# Substitutions in an antibody Fv against a manganese transport regulator

The target was the manganese transport regulator of Ruminiclostridium cellobioparum, and the binder was an antibody Fv. All structures and effects on binding described here were computed, and none was tested experimentally.

Target sequence: MSCLIDKKLNAASEDYLKAVYHFSQKSEFVRSADIAAFLGVTKPSVHHAMEVLQEAGLVIKPLYGEISLTEEGHRFAEVVVCKHNLLKKLLISLQVDEETAEQDACRMEHIVSDETLSHLLYHFRGGQC

Starting design: VH: EVQLVESGGGLVQPGGSLRLSCAASGFTFSDYPIHWVRQATGKGLEWVSGIFDDGRIAYPDSVKGRFTISRENAKNSLYLQMNSLRAGDTAVYYCARVNDNPDDGIDGMDVWGQGTTVTVSS VL: DIQMTQSPSTLSASVGDRVTITCRASQSVEKFLAWYQQKPGKAPKLLIYKASNLLSGVPSRFSGSGSGTEFTLTISSLQPDDFATYYCKQWLTLVTFGQGTKVEIK

Predicted starting complex, target first:
Amino acid sequence: MSCLIDKKLNAASEDYLKAVYHFSQKSEFVRSADIAAFLGVTKPSVHHAMEVLQEAGLVIKPLYGEISLTEEGHRFAEVVVCKHNLLKKLLISLQVDEETAEQDACRMEHIVSDETLSHLLYHFRGGQC
Amino acid sequence: EVQLVESGGGLVQPGGSLRLSCAASGFTFSDYPIHWVRQATGKGLEWVSGIFDDGRIAYPDSVKGRFTISRENAKNSLYLQMNSLRAGDTAVYYCARVNDNPDDGIDGMDVWGQGTTVTVSS
Amino acid sequence: DIQMTQSPSTLSASVGDRVTITCRASQSVEKFLAWYQQKPGKAPKLLIYKASNLLSGVPSRFSGSGSGTEFTLTISSLQPDDFATYYCKQWLTLVTFGQGTKVEIK
Repeated sequence: MSCLIDKKLNAASEDYLKAVYHFSQKSEFVRSADIAAFLGVTKPSVHHAMEVLQEAGLVIKPLYGEISLTEEGHRFAEVVVCKHNLLKKLLISLQVDEETAEQDACRMEHIVSDETLSHLLYHFRGGQC
Repeated sequence: EVQLVESGGGLVQPGGSLRLSCAASGFTFSDYPIHWVRQATGKGLEWVSGIFDDGRIAYPDSVKGRFTISRENAKNSLYLQMNSLRAGDTAVYYCARVNDNPDDGIDGMDVWGQGTTVTVSS
Repeated sequence: DIQMTQSPSTLSASVGDRVTITCRASQSVEKFLAWYQQKPGKAPKLLIYKASNLLSGVPSRFSGSGSGTEFTLTISSLQPDDFATYYCKQWLTLVTFGQGTKVEIK
């Protein structure tokens, strides 16, 4: 999947989606307690974020218990991760040190538009995920 | 021993009210979602309310507006206030703990009480 | 609302028989399905969670399978203790039980 997608989320929701994606690599089902610990937030905050992601069609949140990604959620999470990796690679190619590049890529990934990223991919040529 | 004990059932006229209680012991009550499930004689199970680990409360349409679930964590107690009772509310009412402990991975009603009987009759 | 339909409603079987009970959801519940056993005058007991996972202490003759809209509970060799009513339950959207399947001695 390319780094291009037509859905929009705010930065916080994207970070929650990345957390669900992170744990989904290890198990089909993901615990809200694990997400809370990973992000350093409360369980009620996780609950609210999962409702937002479910309304967006990105997760399946049962009444209680474990959460899973939808197909669209997996695809969207891959796009966000791809944006992160491309931005980090670009920054490193501009001789930004790795720690700074990681921190800046984490901040940039939420604000860089699909149009901007498309042009970055075009000009950067080797910026595939 | 993990235990739930319901009380407060009885005979009530249509339109009347009852308050059911569920006393919990043997576990950290505040950590678990607790639900009410009812069963009419010779019939299946019907979920009637739950308080969840995220603080939400939920009801099916059949009881919404008439029943109110609540809990007092300091007293290890769950309550169901039932108003505007109808003949169709006649049933045994169970409280059930949902085990959503991440270490267990169960996400199911693993502990049930013995039930308390509500009869709505003229 | 998600409706859960069990089949058969009643099943007559002998000790040693293989018993299969089906639960069908009106829309996908993914794997958010559980099976409960209830004997007359008793509260239900959880047998299987997340479609296929056996609760600790439940005999291995019980198994569950399925996802999405169709699920089965299987008892590989029916025992006297297994004559009971069985319910499926989904919890993806609210909580809904199937109408029950009564397993009776033939």

Residues are numbered sequentially along each chain rather than by an antibody scheme. Binder residues are marked VH or VL, and unmarked residues belong to the target.

The starting design sat mainly on the target loop running from Ile60 to Glu66. VH His35, VH Phe52, VH Val98, VH Asp107 and VL Trp91 surrounded Tyr64, and VL Lys89 hydrogen-bonded to it. VL Phe32 rested against Phe29, Ile60 and Pro62, while VH Arg56 reached His47 in a nearby helix.

## Trial 1: VH Gln102, VH Arg107 and VL Arg31

Introducing glutamine in place of VH Pro102, arginine in place of VH Asp107 and arginine in place of VL Lys31 decreased the predicted affinity. In CDR-H3, the proline had touched target Arg31, and the aspartate had lain against Tyr64 and Gly65 while bonding to the Glu66 backbone. The CDR-L1 lysine had contacted Phe29.

Replacing an acid near Glu66 with a base might seem attractive, but the variant could not be placed reliably, so its contacts offered no explanation. The starting design was kept.

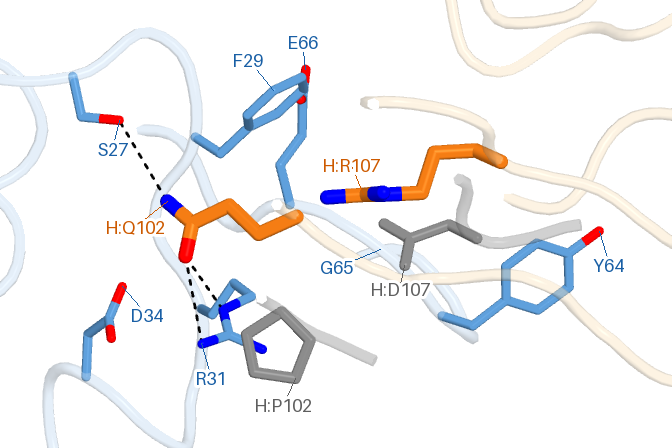
Arginine in place of VH Asp107 and glutamine in place of VH Pro102 are shown near target Arg31, Tyr64 and Glu66, with old side chains gray, new ones orange and target residues blue. In every panel, a dashed line is a polar contact in that particular model; the discussion ignores those that don't recur across predictions.

## Trial 2: VH Phe54, VH Tyr100 and VL Gln89

With phenylalanine in place of VH Asp54, tyrosine in place of VH Asp100 and glutamine in place of VL Lys89, the Fv was predicted to bind worse. VH Asp54 had only grazed His47, and VH Asp100 had lacked a steady partner. Disturbing the CDR-L3 lysine's hydrogen bond to Tyr64 was one possible cost, although the new pose was uncertain. All three were dropped.

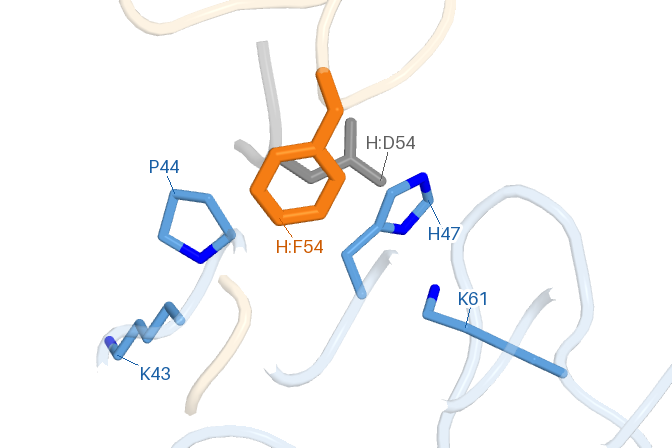
Phenylalanine in place of VH Asp54 is shown with target Lys43, Pro44, His47 and Lys61.

## Trial 3: VH Lys54, VH His56 and VH Trp102

Lysine in place of VH Asp54, histidine in place of VH Arg56 and tryptophan in place of VH Pro102 together seemed unfavorable to modeled binding and were discarded. The CDR-H2 arginine had hydrogen-bonded to both His47 and the Leu63 backbone. A shorter histidine may have been unable to span them, but no dependable structure emerged to show this.

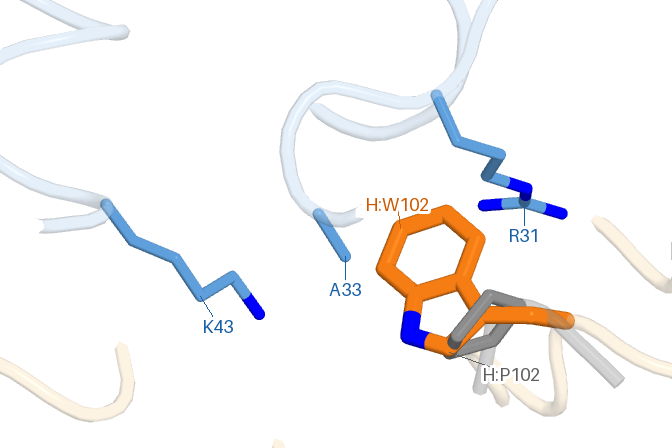
Tryptophan in place of VH Pro102 is laid onto the earlier design's pose near target Arg31, Ala33 and Lys43.

## Trial 4: VL Leu91

Leucine in place of VL Trp91 amounted to a predicted downgrade in binding. This CDR-L3 tryptophan had pressed against Pro62 and Tyr64 and hydrogen-bonded to the backbones of Leu63 and Tyr64. Leucine's position was unresolved, but the result suggested that a small hydrophobic side chain could not stand in for a broad aromatic face. Tryptophan stayed.

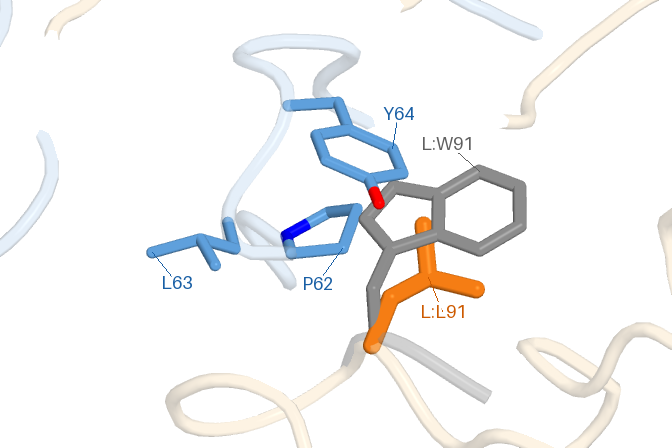
Leucine in place of VL Trp91 is shown with target Pro62, Leu63 and Tyr64.

## Trial 5: VL Asn50 and VL Ile92

For asparagine in place of VL Lys50 and isoleucine in place of VL Leu92, the computed result was weaker binding. The CDR-L2 lysine had formed a salt bridge with Glu66, and the CDR-L3 leucine had leaned on Pro62. Neutral asparagine cannot complete that charge pair, which was a plausible cause, though the variant had no trustworthy pose. Neither substitution was retained.

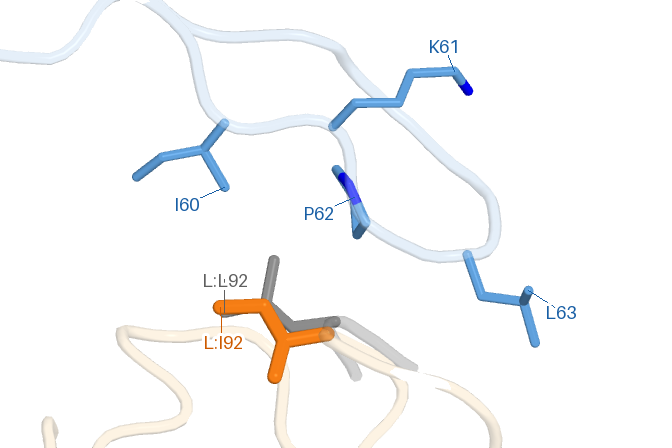
Isoleucine in place of VL Leu92 is shown beside the target stretch from Ile60 to Leu63.

## Trial 6: VH Ile53 and VH Trp54

Isoleucine in place of VH Asp53 with tryptophan in place of VH Asp54 made an unfavorable match for the target in the prediction. These CDR-H2 aspartates had brushed Lys43 and His47, respectively. Hydrophobic groups may have suited that polar edge poorly, but their arrangement remained unclear. The starting design was still the best design so far.

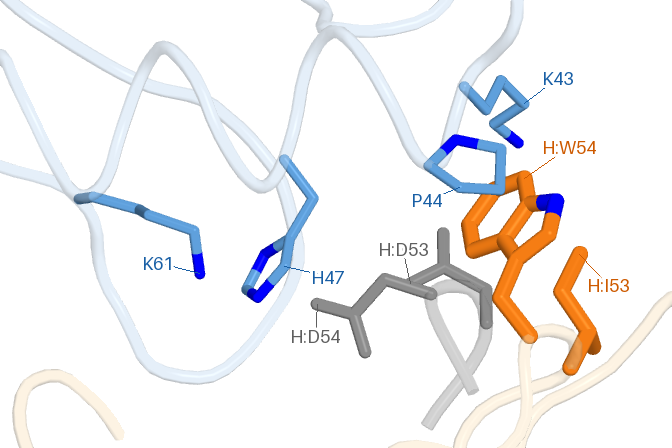
Isoleucine in place of VH Asp53 and tryptophan in place of VH Asp54 are laid onto the earlier design's pose near target Lys43 and His47.

## Trial 7: VH Asn33

Introducing asparagine in place of VH Pro33 increased the predicted affinity. The CDR-H1 proline had made no steady contact, and asparagine only skimmed Tyr64. Elsewhere, VH Pro102 eased away from Arg31. These contacts did not explain the gain, although removing proline's backbone constraint may have let the site settle differently. The substitution was carried forward.

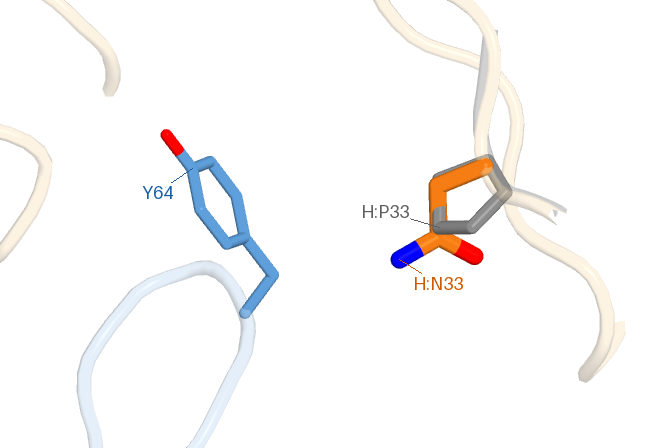
Asparagine in place of VH Pro33 is shown with target Tyr64.

## Trial 8: VH Phe98, VH Glu105 and VL Tyr91

With phenylalanine in place of VH Val98, glutamate in place of VH Gly105 and tyrosine in place of VL Trp91, the Fv was predicted to bind far worse than the best design so far. The valine and tryptophan had both flanked Tyr64, and the glycine's backbone had bonded to Arg31. Crowding around Tyr64 or lost CDR-H3 flexibility could have contributed, but there was no reliable pose to distinguish them. The set was dropped.

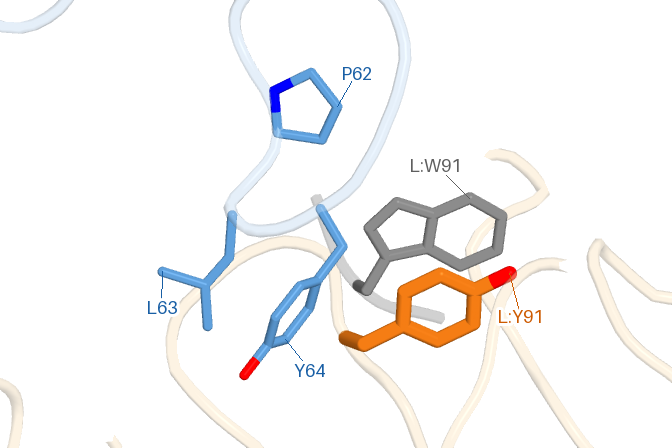
Tyrosine in place of VL Trp91 is shown with target Pro62, Leu63 and Tyr64.

## Trial 9: VH Ser102 and VL Tyr32

Serine in place of VH Pro102 and tyrosine in place of VL Phe32 seemed favorable to modeled binding. In CDR-L1, tyrosine preserved the ring's contacts with Phe29, Ile60 and Pro62. It added hydrogen bonds to the Glu66 and Ser68 backbones and the Ser68 side chain, as a hydroxyl at the rim of a hydrophobic patch can.

The serine, like the proline, scarcely reached Arg31. Salt bridges appeared from VH Asp103 to Arg31 and from VL Lys31 to Glu28, while VH Asp100 lost a backbone bond to Arg31. Either substitution could have contributed, and both were carried forward.

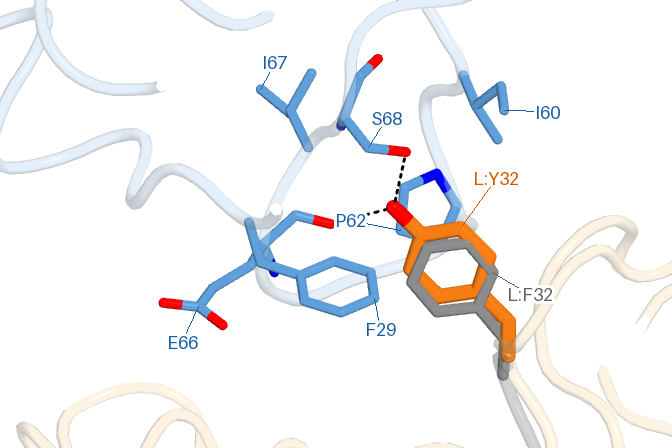
Tyrosine in place of VL Phe32 is shown with target Phe29, Ile60, Pro62, Glu66 and Ser68.

## Trial 10: VH Thr56

Threonine in place of VH Arg56 was a large predicted downgrade in binding. Arginine had lain along His47 and hydrogen-bonded to it and to the Leu63 backbone, whereas threonine held no lasting contact. A new contact between VH Asp54 and Pro44 did not compensate. Arginine's reach apparently outweighed any repulsion from nearby Lys61, and it was kept.

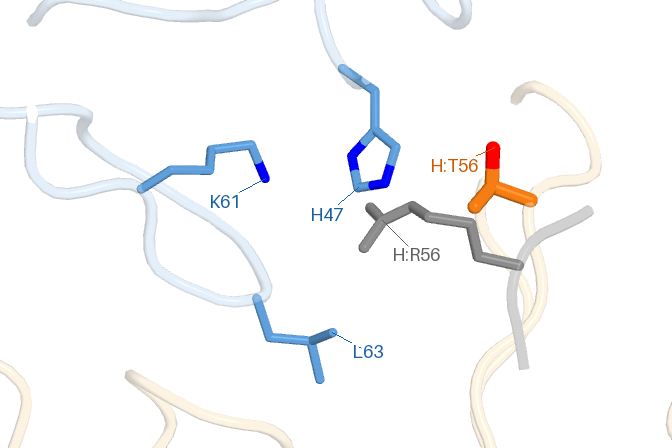
Threonine in place of VH Arg56 is shown with target His47, Lys61 and Leu63.

## Trial 11: VH Trp109 and VL Phe91

For tryptophan in place of VH Met109 and phenylalanine in place of VL Trp91, computed binding was essentially unaltered. Where methionine had hardly met Tyr64, the new CDR-H3 tryptophan sat against it and formed a hydrogen bond. Phenylalanine contacted Pro62 and Tyr64 and kept the backbone bond to Leu63, but lost the bond to the Tyr64 backbone.

VH Asp100 and VH Asn101 also gained contacts as VH Asp107 lost them. Gains and losses may have canceled, and the pair was not adopted.

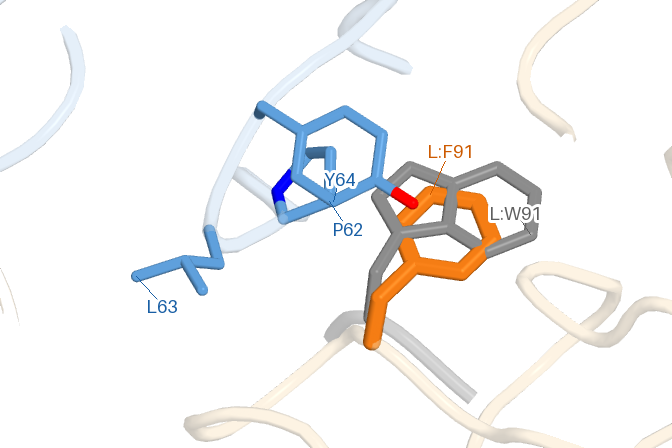
Phenylalanine in place of VL Trp91 is shown with target Pro62, Leu63 and Tyr64.

## Trial 12: VL Gly32

Glycine in place of VL Tyr32 was strongly unfavorable in the prediction. It removed both the ring that covered Phe29, Ile60 and Pro62 and the hydroxyl that reached Glu66 and Ser68. The Fv found no well-defined placement, consistent with losing an anchor. Tyrosine remained.

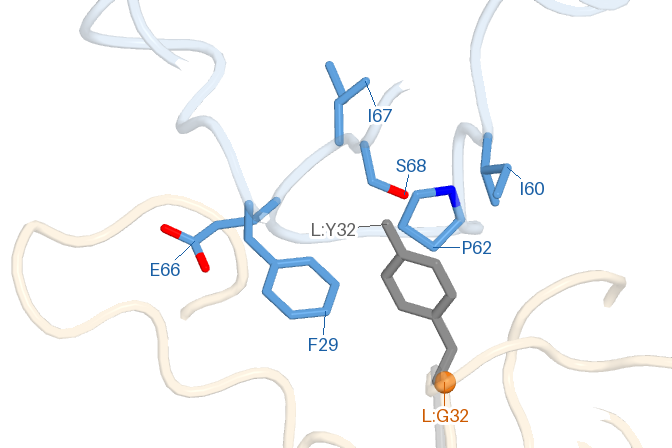
Glycine in place of VL Tyr32 is laid onto the earlier design's pose near target Phe29, Ile60, Pro62 and Ser68.

## Trial 13: VH Tyr52

Introducing tyrosine in place of VH Phe52 decreased the predicted affinity. The CDR-H2 phenylalanine had touched both Leu63 and Tyr64. Tyrosine stayed against Leu63 and bonded to its backbone, but lost Tyr64, and VH Arg56 lost its own bond to that backbone. The hydroxyl thus appeared to displace an existing partner at the expense of packing. Phenylalanine was retained.

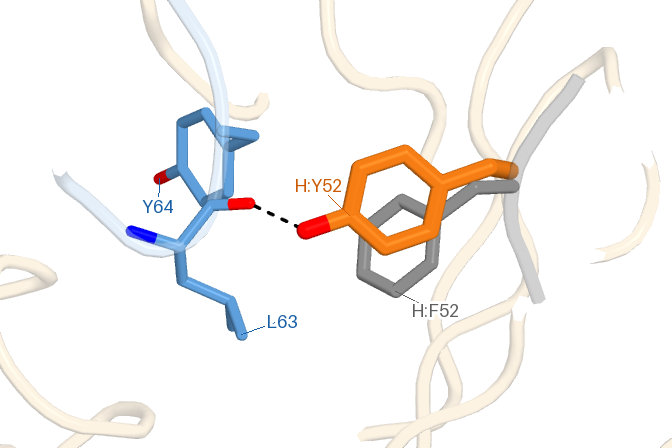
Tyrosine in place of VH Phe52 is shown with target Leu63 and Tyr64.

## Trial 14: VH Asn107 and VL Phe95

With asparagine in place of VH Asp107 and phenylalanine in place of VL Val95, the Fv was expected to bind far worse. The aspartate had contacted Gly65 and bonded to the Glu66 backbone despite their like charges. The CDR-L3 valine had sat just within reach of Leu63 and Tyr64, perhaps leaving no room for a ring. An uncertain pose left the cause open, and both were discarded.

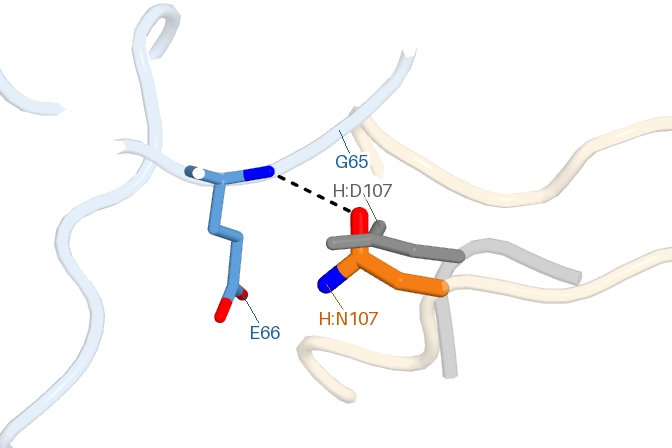
Asparagine in place of VH Asp107 is shown with target Gly65 and Glu66.

## Trial 15: VH Asn58 and VL His30

Asparagine in place of VH Ala58 and histidine in place of VL Glu30 seemed inconsequential for modeled binding. The CDR-H2 asparagine grazed Leu63 as alanine had, and the CDR-L1 histidine took over glutamate's contact with Ile60. VH Arg56 lost its bond to the Leu63 backbone without an evident net cost. The best design so far was unchanged.

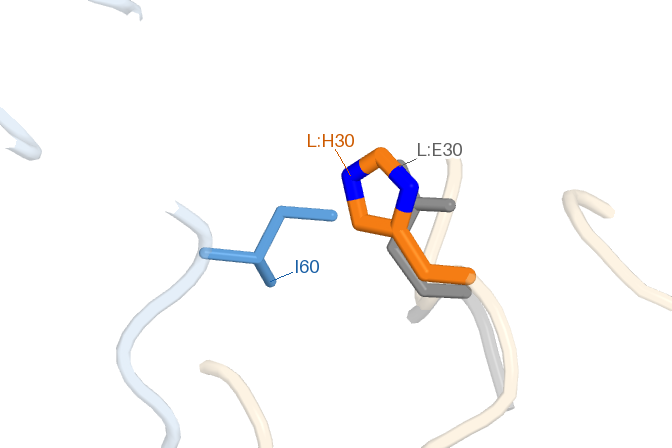
Histidine in place of VL Glu30 is shown with target Ile60.

## Trial 16: VH Thr98, VL His30 and VL Ile92

Threonine in place of VH Val98, histidine in place of VL Glu30 and isoleucine in place of VL Leu92 amounted to a predicted upgrade in binding. Each kept its predecessor's partners: Tyr64 for threonine, Ile60 for histidine, and Pro62 and the Leu63 backbone for isoleucine.

The visible change lay elsewhere in CDR-H3. VH Asp100 settled against Tyr64 and Gly65 and bonded to the Gly65 backbone, while VH Asp107 released Gly65 and the Glu66 backbone. Threonine, shaped like valine but polar, may have encouraged this shift, though it was never tried alone. All three were carried forward.

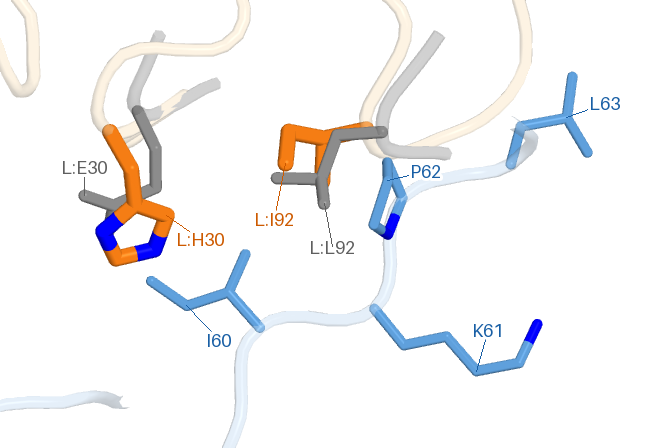
Isoleucine in place of VL Leu92 and histidine in place of VL Glu30 are shown along the target stretch from Ile60 to Leu63.

## Trial 17: VH Tyr103, VL Phe32 and VL His50

For tyrosine in place of VH Asp103, phenylalanine in place of VL Tyr32 and histidine in place of VL Lys50, computed binding was weaker. VH Tyr103 and VL His50 still touched Arg31 and Glu66, respectively, but without the salt bridges. VL Phe32 kept its hydrophobic patch and lost the hydrogen bonds to Glu66 and Ser68.

VH Asn101 also lost contacts with Arg31 and Ala33. A new salt bridge from VH Asp53 to Lys43 and restored VH Asp107 contacts were not enough. Trading matched polar interactions for simple packing was the likely cost, and the set was dropped.

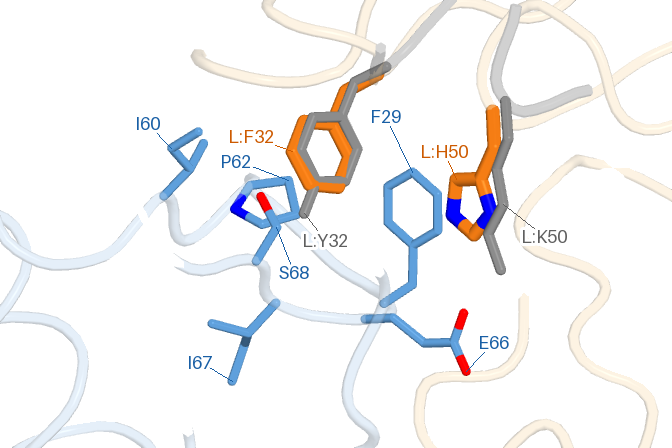
Phenylalanine in place of VL Tyr32 and histidine in place of VL Lys50 are shown with target Phe29, Pro62, Glu66 and Ser68.

## The final design

The best design overall came from trial 16 and carried VH Asn33, VH Thr98, VH Ser102, VL His30, VL Tyr32 and VL Ile92. It was predicted to bind far better than the start, with moderate confidence in the modeled interface.

Final design: VH: EVQLVESGGGLVQPGGSLRLSCAASGFTFSDYNIHWVRQATGKGLEWVSGIFDDGRIAYPDSVKGRFTISRENAKNSLYLQMNSLRAGDTAVYYCARTNDNSDDGIDGMDVWGQGTTVTVSS VL: DIQMTQSPSTLSASVGDRVTITCRASQSVHKYLAWYQQKPGKAPKLLIYKASNLLSGVPSRFSGSGSGTEFTLTISSLQPDDFATYYCKQWITLVTFGQGTKVEIK

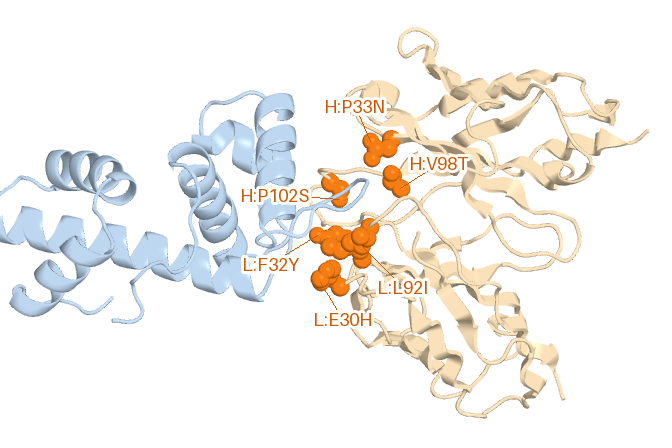
The whole final complex is shown with the target pale blue, the binder pale orange and the side chains that differ from the start as orange spheres.

## What this target wants from a binder

The predictions favored a close enclosure of Tyr64 by VH His35, VH Phe52, VH Thr98, VH Asp100 and VL Trp91, with a hydrogen bond from VL Lys89. Next to it, they preferred asparagine to proline at VH position 33. The patch formed by Phe29, Ile60 and Pro62 suited VL Tyr32, whose hydroxyl could also reach Glu66 and Ser68. Around this core, the favored design had a long hydrogen-bond donor, VH Arg56, between His47 and Leu63. It also paired opposite charges: VH Asp103 with Arg31, VL Lys31 with Glu28 and VL Lys50 with Glu66.

Single substitutions argued against putting small or nonaromatic residues at VL positions 32 and 91, shortening VH Arg56, or adding a hydroxyl to VH Phe52. More tentatively, because the evidence came from combinations, the predictions disfavored giving up salt bridges, replacing VH Asp107, and adding bulky hydrophobic groups at VH positions 53, 54 and 98 or VL position 95.